Interviewer: The target is a Roadblock/LAMTOR2 domain-containing protein from Zetaproteobacteria.

Target sequence: MQQNTSIKLDIRLRSILEETCQQYGLRSLLLADHDGLPVCHAGEISHAGMAAIAPELIRVGNHAARLGEYDSITCIALILEDSHLMVLRDVEINGTPYVLALDTTSVPPRIKQVLNTLRDRIAEAMNAYS

Starting minibinder: MEKELAMEFLREMLFEDGEPNVVIAVLYEKGDNLAIIVRKSEDRFRISRFPAEEGDITSLAKVKPPIDESNAEEVLEKIEKEIDKLLEKRKS

A model of the two together, with the target as the first chain:
Amino acid sequence: MQQNTSIKLDIRLRSILEETCQQYGLRSLLLADHDGLPVCHAGEISHAGMAAIAPELIRVGNHAARLGEYDSITCIALILEDSHLMVLRDVEINGTPYVLALDTTSVPPRIKQVLNTLRDRIAEAMNAYS
Amino acid sequence: MEKELAMEFLREMLFEDGEPNVVIAVLYEKGDNLAIIVRKSEDRFRISRFPAEEGDITSLAKVKPPIDESNAEEVLEKIEKEIDKLLEKRKS
């Protein structure tokens, strides 16, 4: 029973991420846990590249934290060669910390709303299957 | 082109109220990183090289607080000028 619920949740989460990629033309999306380990992903690029970068993004955020008072951070972008954009956002879903990461070549319009909507859809799915 | 993408990301994040209050854009160039840190509720932004050189955090002069739609273009222009200055310094 619990395994079947987990499989249904995984399918629903993948669908949400795939729909979001398609709607906004993103290359990929990743939902990761607090340690940066993948929970679910969608898109054209394997999540391995995003997972390999996550520790470095956390390290950059920690360095920035030492420059000031950071209790309220939570969006960081890497602008890479070939106009490649990766965005990480800390999110809390039902009291549990996660990371949303997107990979794209252009800034989506209203990227803040895109990420907020995605968080809310993920939360709804987790509530439905928990 | 990377600079323009960074500026567009910052524009999209600066015009709306609410979280995140702190936004970081890291612009990669060959061998260096520029971390642009904007605190939306304060009257300043910072640009840092990472890894650090020469004590190397560039503080901007004050802007009119707080950062919102009425002054975001002014802040973005200041950020772009500082980025240009730092990139020009490395190319010479």

Designer: All structures and binding outcomes here are computed predictions, with no measurements behind them.

Interviewer: The first step mutates the binder with A6→N and A25→L. Helix residue A6 rests on target I79, and strand residue A25 grazes target A77 and I79. Does the target get a stronger partner?

Designer: No, a much weaker one is predicted, with no reliable bound arrangement. Either larger side chain may crowd the space around target I79.

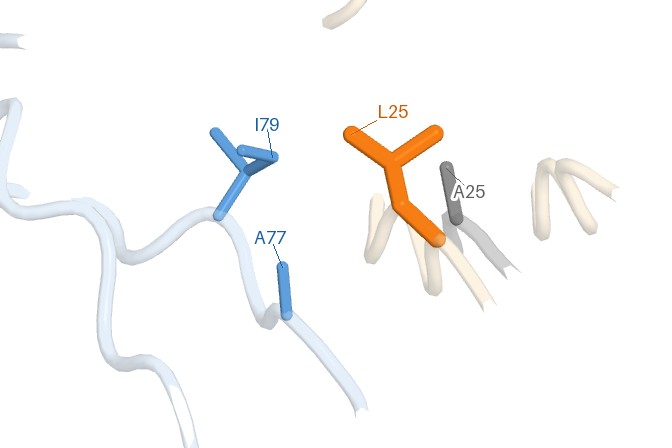
A25→L beside target A77 and I79, with the old side chain gray, the new orange and target residues blue. Each close-up shows one of several predicted models, with close polar atoms joined by dashes; only those that persist from model to model count as bonds in the text.

Interviewer: Binder F9 lies against target C75, A77 and V87, while I37 brushes target A64 and Y70. What's the likely effect of F9→Q with I37→L?

Designer: Likely a large loss, and no convincing complex forms. Polar glutamine probably suits that greasy patch poorly, though L37 could contribute.

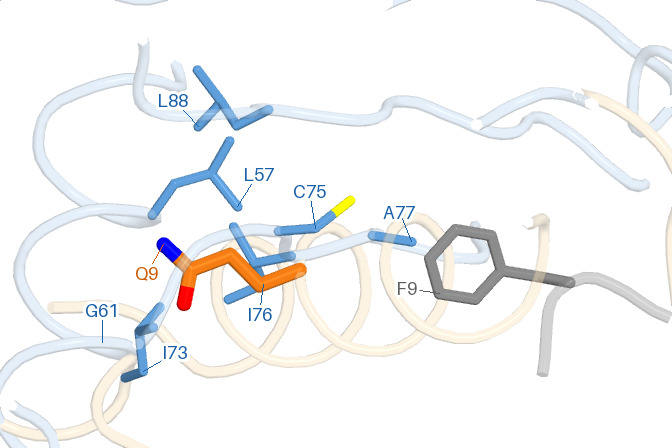
F9→Q, overlaid on the parent's pose, near target C75, I76 and A77.

Interviewer: Binder E12 touches target V107 and hydrogen-bonds to the R110 backbone; V22 sits against target Y70 and I73. How do E12→I and V22→F change binding?

Designer: They erode predicted binding severely, leaving the pose uncertain. Isoleucine's side chain cannot hydrogen-bond, and phenylalanine may be too bulky.

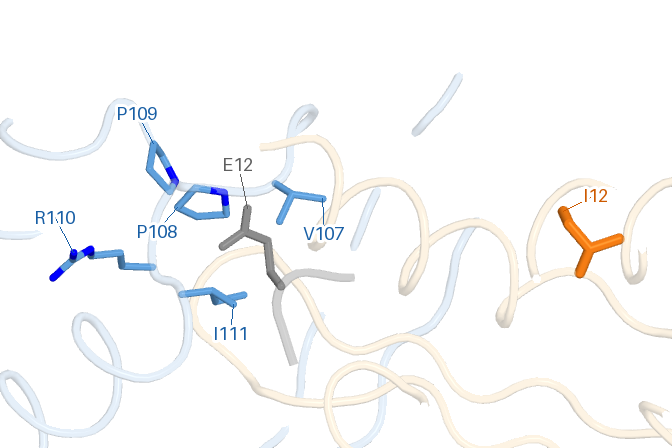
E12→I, overlaid on the parent's pose, beside target V107 through I111.

Interviewer: Would E12→D and R39→E hurt? E12 has those same contacts, and R39, on the binder's second strand, touches target G68.

Designer: No, they should help greatly, and this becomes the parent sequence. D12 only skims target V107, P108 and I111, while E39 lies against target Y70, near the like-charged D71. Binder M13 and E16 gain hydrogen bonds to the target's I111–K112 stretch. Better seating of that loop may explain the gain, but neither mutation can be credited alone.

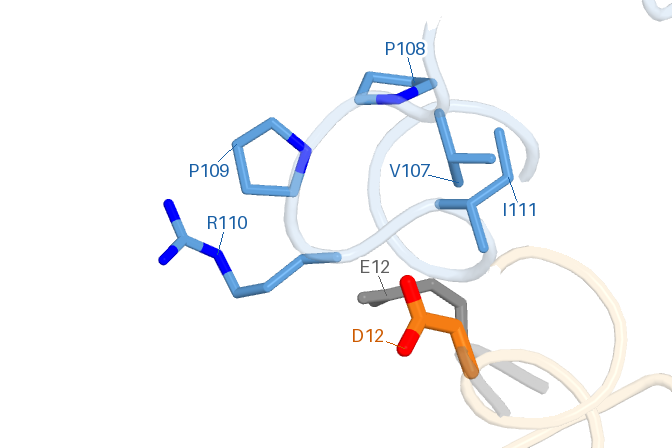
E12→D beside target V107, P108, R110 and I111.

Interviewer: Next come D12→E, I24→L and Y28→I. D12 skims target V107. I24 and Y28 pair with a target strand, their side chains touching target I73 and I76, and M50 and L80, respectively. Would you expect a looser hold?

Designer: No, the predicted hold is about the same, so the parent stays. E12 regains its earlier contacts, L24 matches isoleucine's, and I28 keeps only the backbone pairing. The preserved pairing may be what counts.

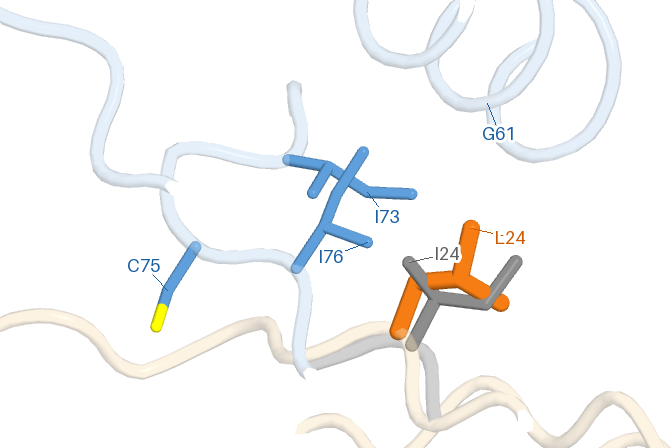
I24→L beside target I73, C75 and I76.

Interviewer: Binder E19's backbone bonds to target N116, V22 touches target Y70, D71 and I73, and E29 grazes target E81. How do E19→D, V22→D and E29→Q affect recognition?

Designer: Predicted recognition suffers, and the pose shifts. D22 forms a salt bridge with target K112 and Q29 pairs with target I79, but D19 hardly makes contact and the binder's loop loses backbone bonds to K112. The bridge apparently cannot repay those losses.

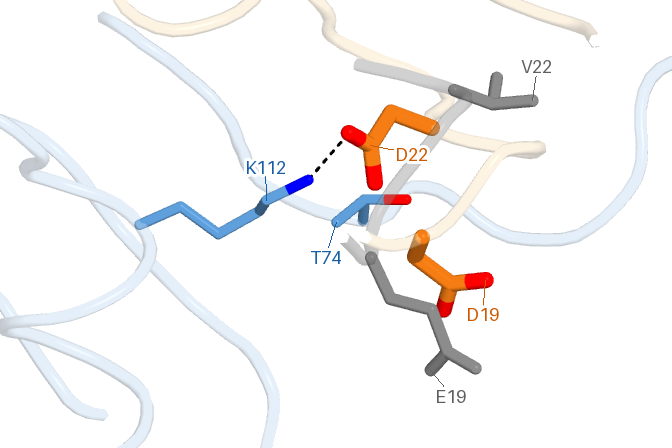
V22→D and E19→D near target T74 and K112, with the old binder overlaid on the new pose.

Interviewer: Do F9→L, V22→D and K64→I make a stronger partner? F9 now contacts target A77, L85, V87 and I111, V22 is as before, and K64 brushes target L67 and E69.

Designer: No, a weaker one is predicted, again with a shifted pose. L9 keeps most hydrophobic contacts, I64 has no lasting ones, and D22 again reaches target K112. Aspartate may pull this position away from valine's usual seat.

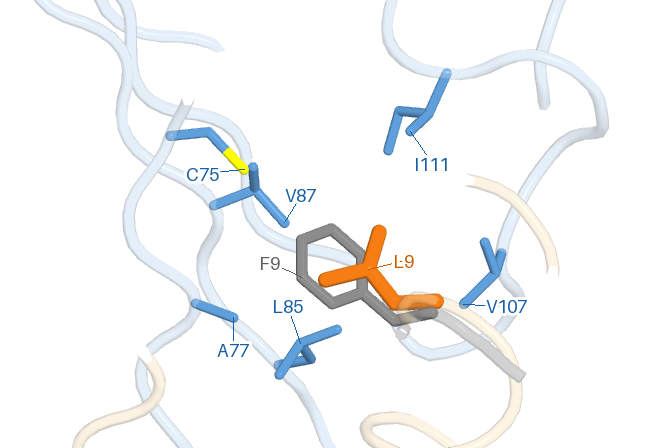
F9→L among target A77, L85, V87 and I111.

Interviewer: Binder S48 hydrogen-bonds to target Y70, L60 grazes target A64 and L67, and I67 grazes target G68 and Y70. What's the likely effect of S48→V, L60→W and I67→L?

Designer: Likely a large loss. V48 and L67 have no stable target contact, and W60 merely brushes target A64. Losing serine's hydroxyl is a plausible cause, though loop bonds to target K112 also disappear.

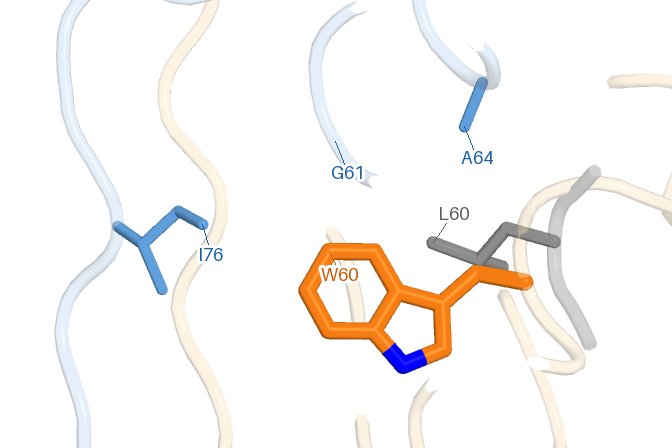
L60→W near target G61, A64 and I76.

Interviewer: How do L5→S, V22→K and P65→K change binding? L5 touches target S83 and S106, V22 the target's Y70–I73 loop, and P65 target L67 and G68.

Designer: They sharply erode it in the prediction, and no dependable pose emerges. Each replaces a nonpolar contact with a polar or charged group, so any could be responsible.

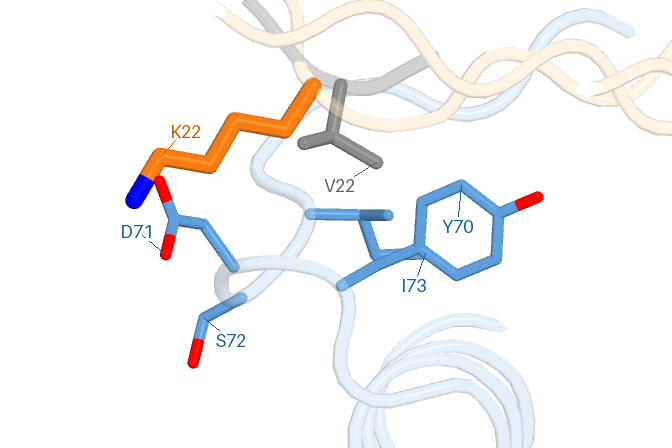
V22→K, overlaid on the parent's pose, beside target Y70 through I73.

Interviewer: Would E8→D, I24→V and E39→R hurt? E8 rests on target V107, I24 on target I73 and I76, and E39 on target Y70.

Designer: Yes, they're predicted to hurt badly, with no credible complex. The shorter D8 and V24 may fall short of their partners, and R39 undoes part of the earlier gainful pair.

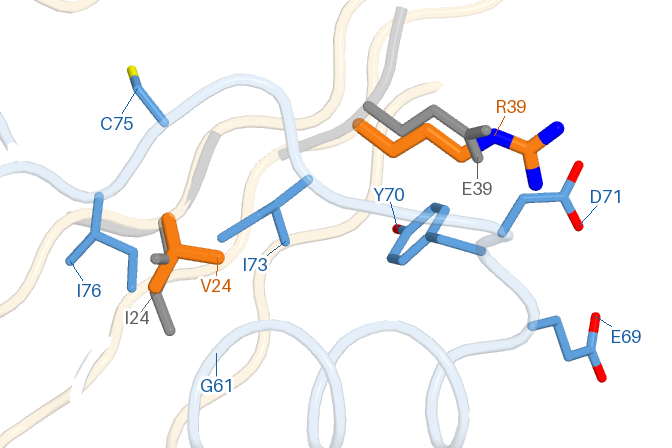
I24→V and E39→R near target Y70, D71, I73 and I76.

Interviewer: Binder E19 and K30 bond through their backbones to target N116 and E81, respectively, and K64 skims target L67 and E69. Would E19→V, K30→N and K64→Q loosen the hold?

Designer: Yes, the modelled hold loosens greatly. N30 keeps its bond, but V19 only grazes target K112 and Q64 loses touch. Binder M13 and E16 lose bonds to target I111 and K112, suggesting that valine disturbs the loop.

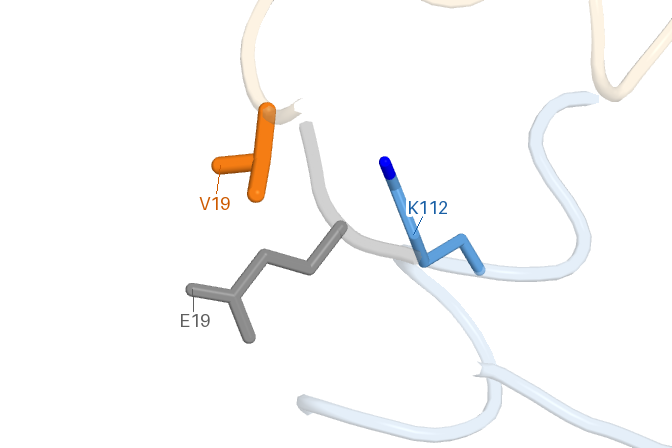
E19→V near target K112, with the old binder overlaid on the new pose.

Interviewer: F9 covers the hydrophobic patch around target V87. Binder E16 lies against target R110 and K112 and hydrogen-bonds to the I111–Q113 backbone. What do F9→L and E16→I do to recognition?

Designer: Predicted recognition suffers heavily, and no pose is trustworthy. An earlier variant with L9 still docked, so I suspect I16, which lacks the carboxylate to accept those bonds.

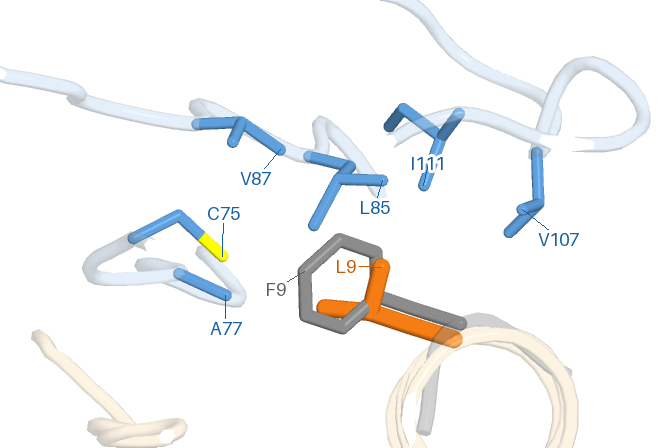
F9→L near target C75, L85, V87 and I111.

Interviewer: Binder M13 touches target C75, I111 and K112; V26 pairs with target A77 and I79 and touches L78. Do M13→Y and V26→I make a stronger partner?

Designer: No, an equivalent one is predicted, so the parent stays. Both new residues keep the same contacts, suggesting room for these larger side chains.

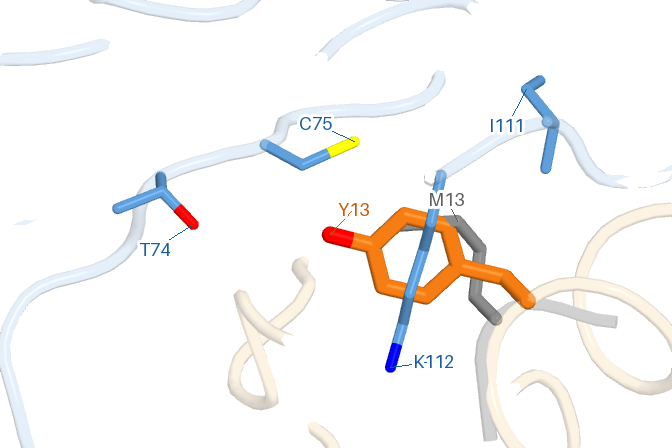
M13→Y beside target C75, I111 and K112.

Interviewer: What's the likely effect of L5→M, E29→R and P65→V? L5 touches target S83 and S106, E29 grazes target E81, and P65 rests on target L67 and G68.

Designer: Likely a loss. R29 gains a salt bridge with target E81 and M5 settles against target I79, S83 and L85, but V65 loses contact. Binder A6 and F9 also shed some packing, which may help outweigh the bridge.

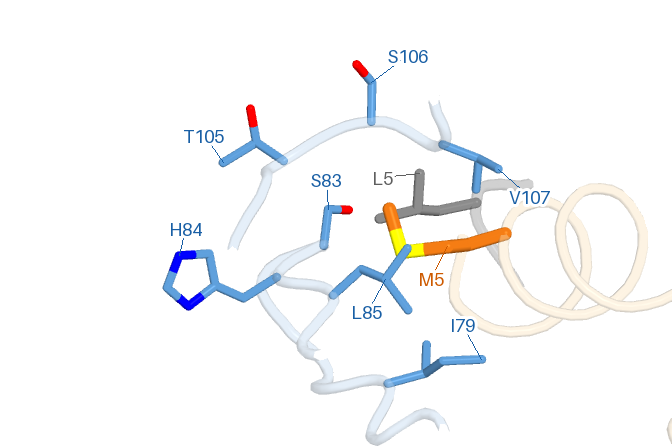
L5→M near target I79, S83, L85 and S106.

Interviewer: Binder N21 just brushes target K112, M13 lies against target C75, I111 and K112, and I24 against target I73 and I76. How do M13→Y, N21→E and I24→L change binding?

Designer: They boost predicted binding, giving a new parent sequence. Y13 and L24 keep their predecessors' contacts. E21 forms a salt bridge with target K112 and a hydrogen bond with T74, and binder V22 gains backbone pairing with T74. Since Y13 and L24 each appeared in neutral steps, E21 is the likeliest contributor, though it is never tried alone.

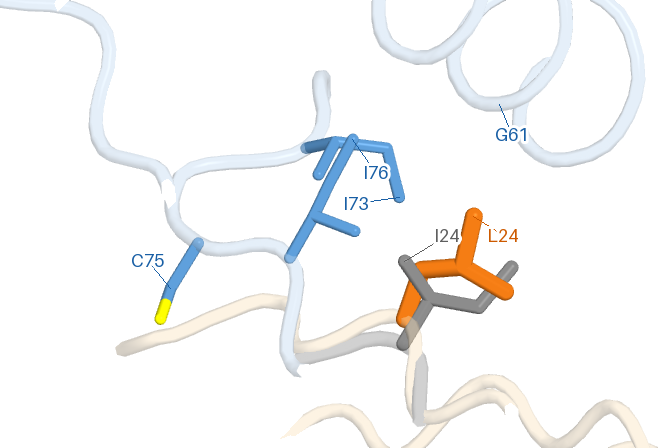
I24→L near target G61, I73 and I76.

Interviewer: Would E16→W and V26→L hurt? E16 still bonds to the target's I111–Q113 backbone, and V26 pairs with the target strand, touching L78.

Designer: Yes, they're predicted to hurt. L26 retains valine's contacts, but W16 only leans on target R110. The lost hydrogen bonds probably matter most, even though binder D17 picks up a salt bridge with target K112.

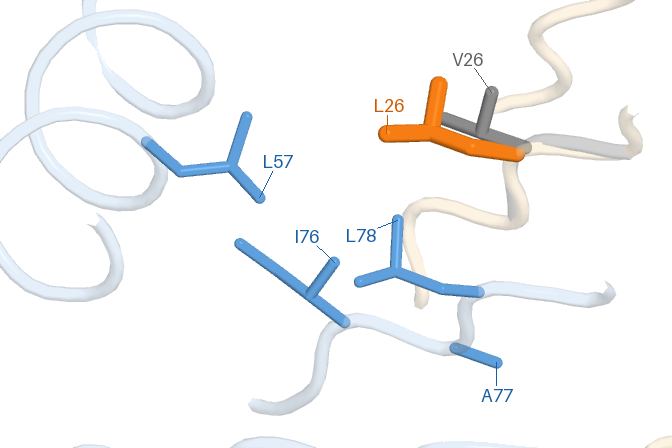
V26→L beside target L57, A77 and L78.

Interviewer: D12 skims target V107 and P108. V22 now touches target D71, S72 and I73 and pairs with T74 and C75. Would D12→E and V22→T loosen the hold?

Designer: Yes, a much looser hold is predicted. E12 regains target V107 and R110. T22 keeps the pairing but no longer packs against target D71 or S72. E12 appeared in a neutral step, so threonine's polar hydroxyl is the likelier problem.

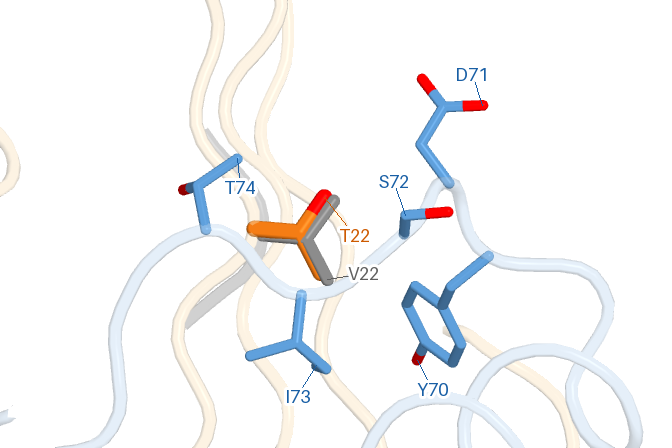
V22→T beside target D71, S72, I73 and T74.

Interviewer: E16 bonds to the target's I111–Q113 backbone, Y28 touches target L80, and S48 hydrogen-bonds to target Y70. How do E16→G, Y28→I and S48→L affect recognition?

Designer: Predicted recognition suffers greatly. G16 has no lasting contact, I28 keeps only backbone pairing, and L48 touches target Y70 without bonding. I28 seemed tolerated earlier, which points to the missing hydrogen bonds at 16 and 48.

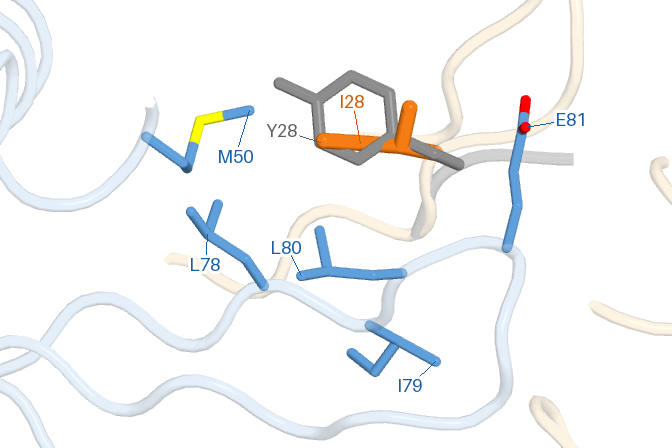
Y28→I near target M50, I79 and L80.

Interviewer: Which design comes out best?

Designer: The parent carrying E12→D, M13→Y, N21→E, I24→L and R39→E, predicted to bind far better than the start, with a confidently modelled interface.

Its sequence: MEKELAMEFLRDYLFEDGEPEVVLAVLYEKGDNLAIIVEKSEDRFRISRFPAEEGDITSLAKVKPPIDESNAEEVLEKIEKEIDKLLEKRKS

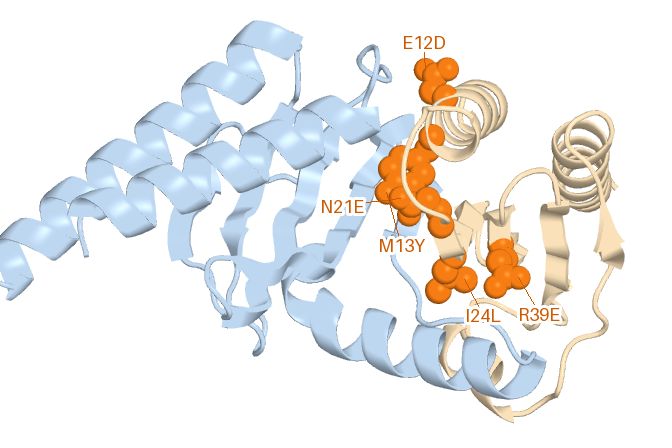
The final complex, with the target pale blue, the binder pale orange and side chains that differ from the start as orange spheres.

Interviewer: What does this target want from a binder?

Designer: The predictions favor a binder strand, residues 22 to 28, paired with target T74 through I79. It carries valine at 22, leucine or isoleucine at 24, and a similar nonpolar residue at 26. Alongside, the first helix covers the target's hydrophobic patch with L5, a small A6, aromatic F9, and tyrosine or methionine at 13.

Around that core, they favor glutamate at 16 for the target's I111–Q113 backbone and at 21 for target K112 and T74. Target Y70 appears to suit serine at 48 and glutamate at 39, with binder P65 resting nearby.

They disfavor polar or bulky replacements at 22, losing the hydrogen-bonding groups at 16 and 48, disturbing the loop at 19, and salt bridges gained at the cost of packing. Because the mutations came in groups, each single-position preference remains an inference.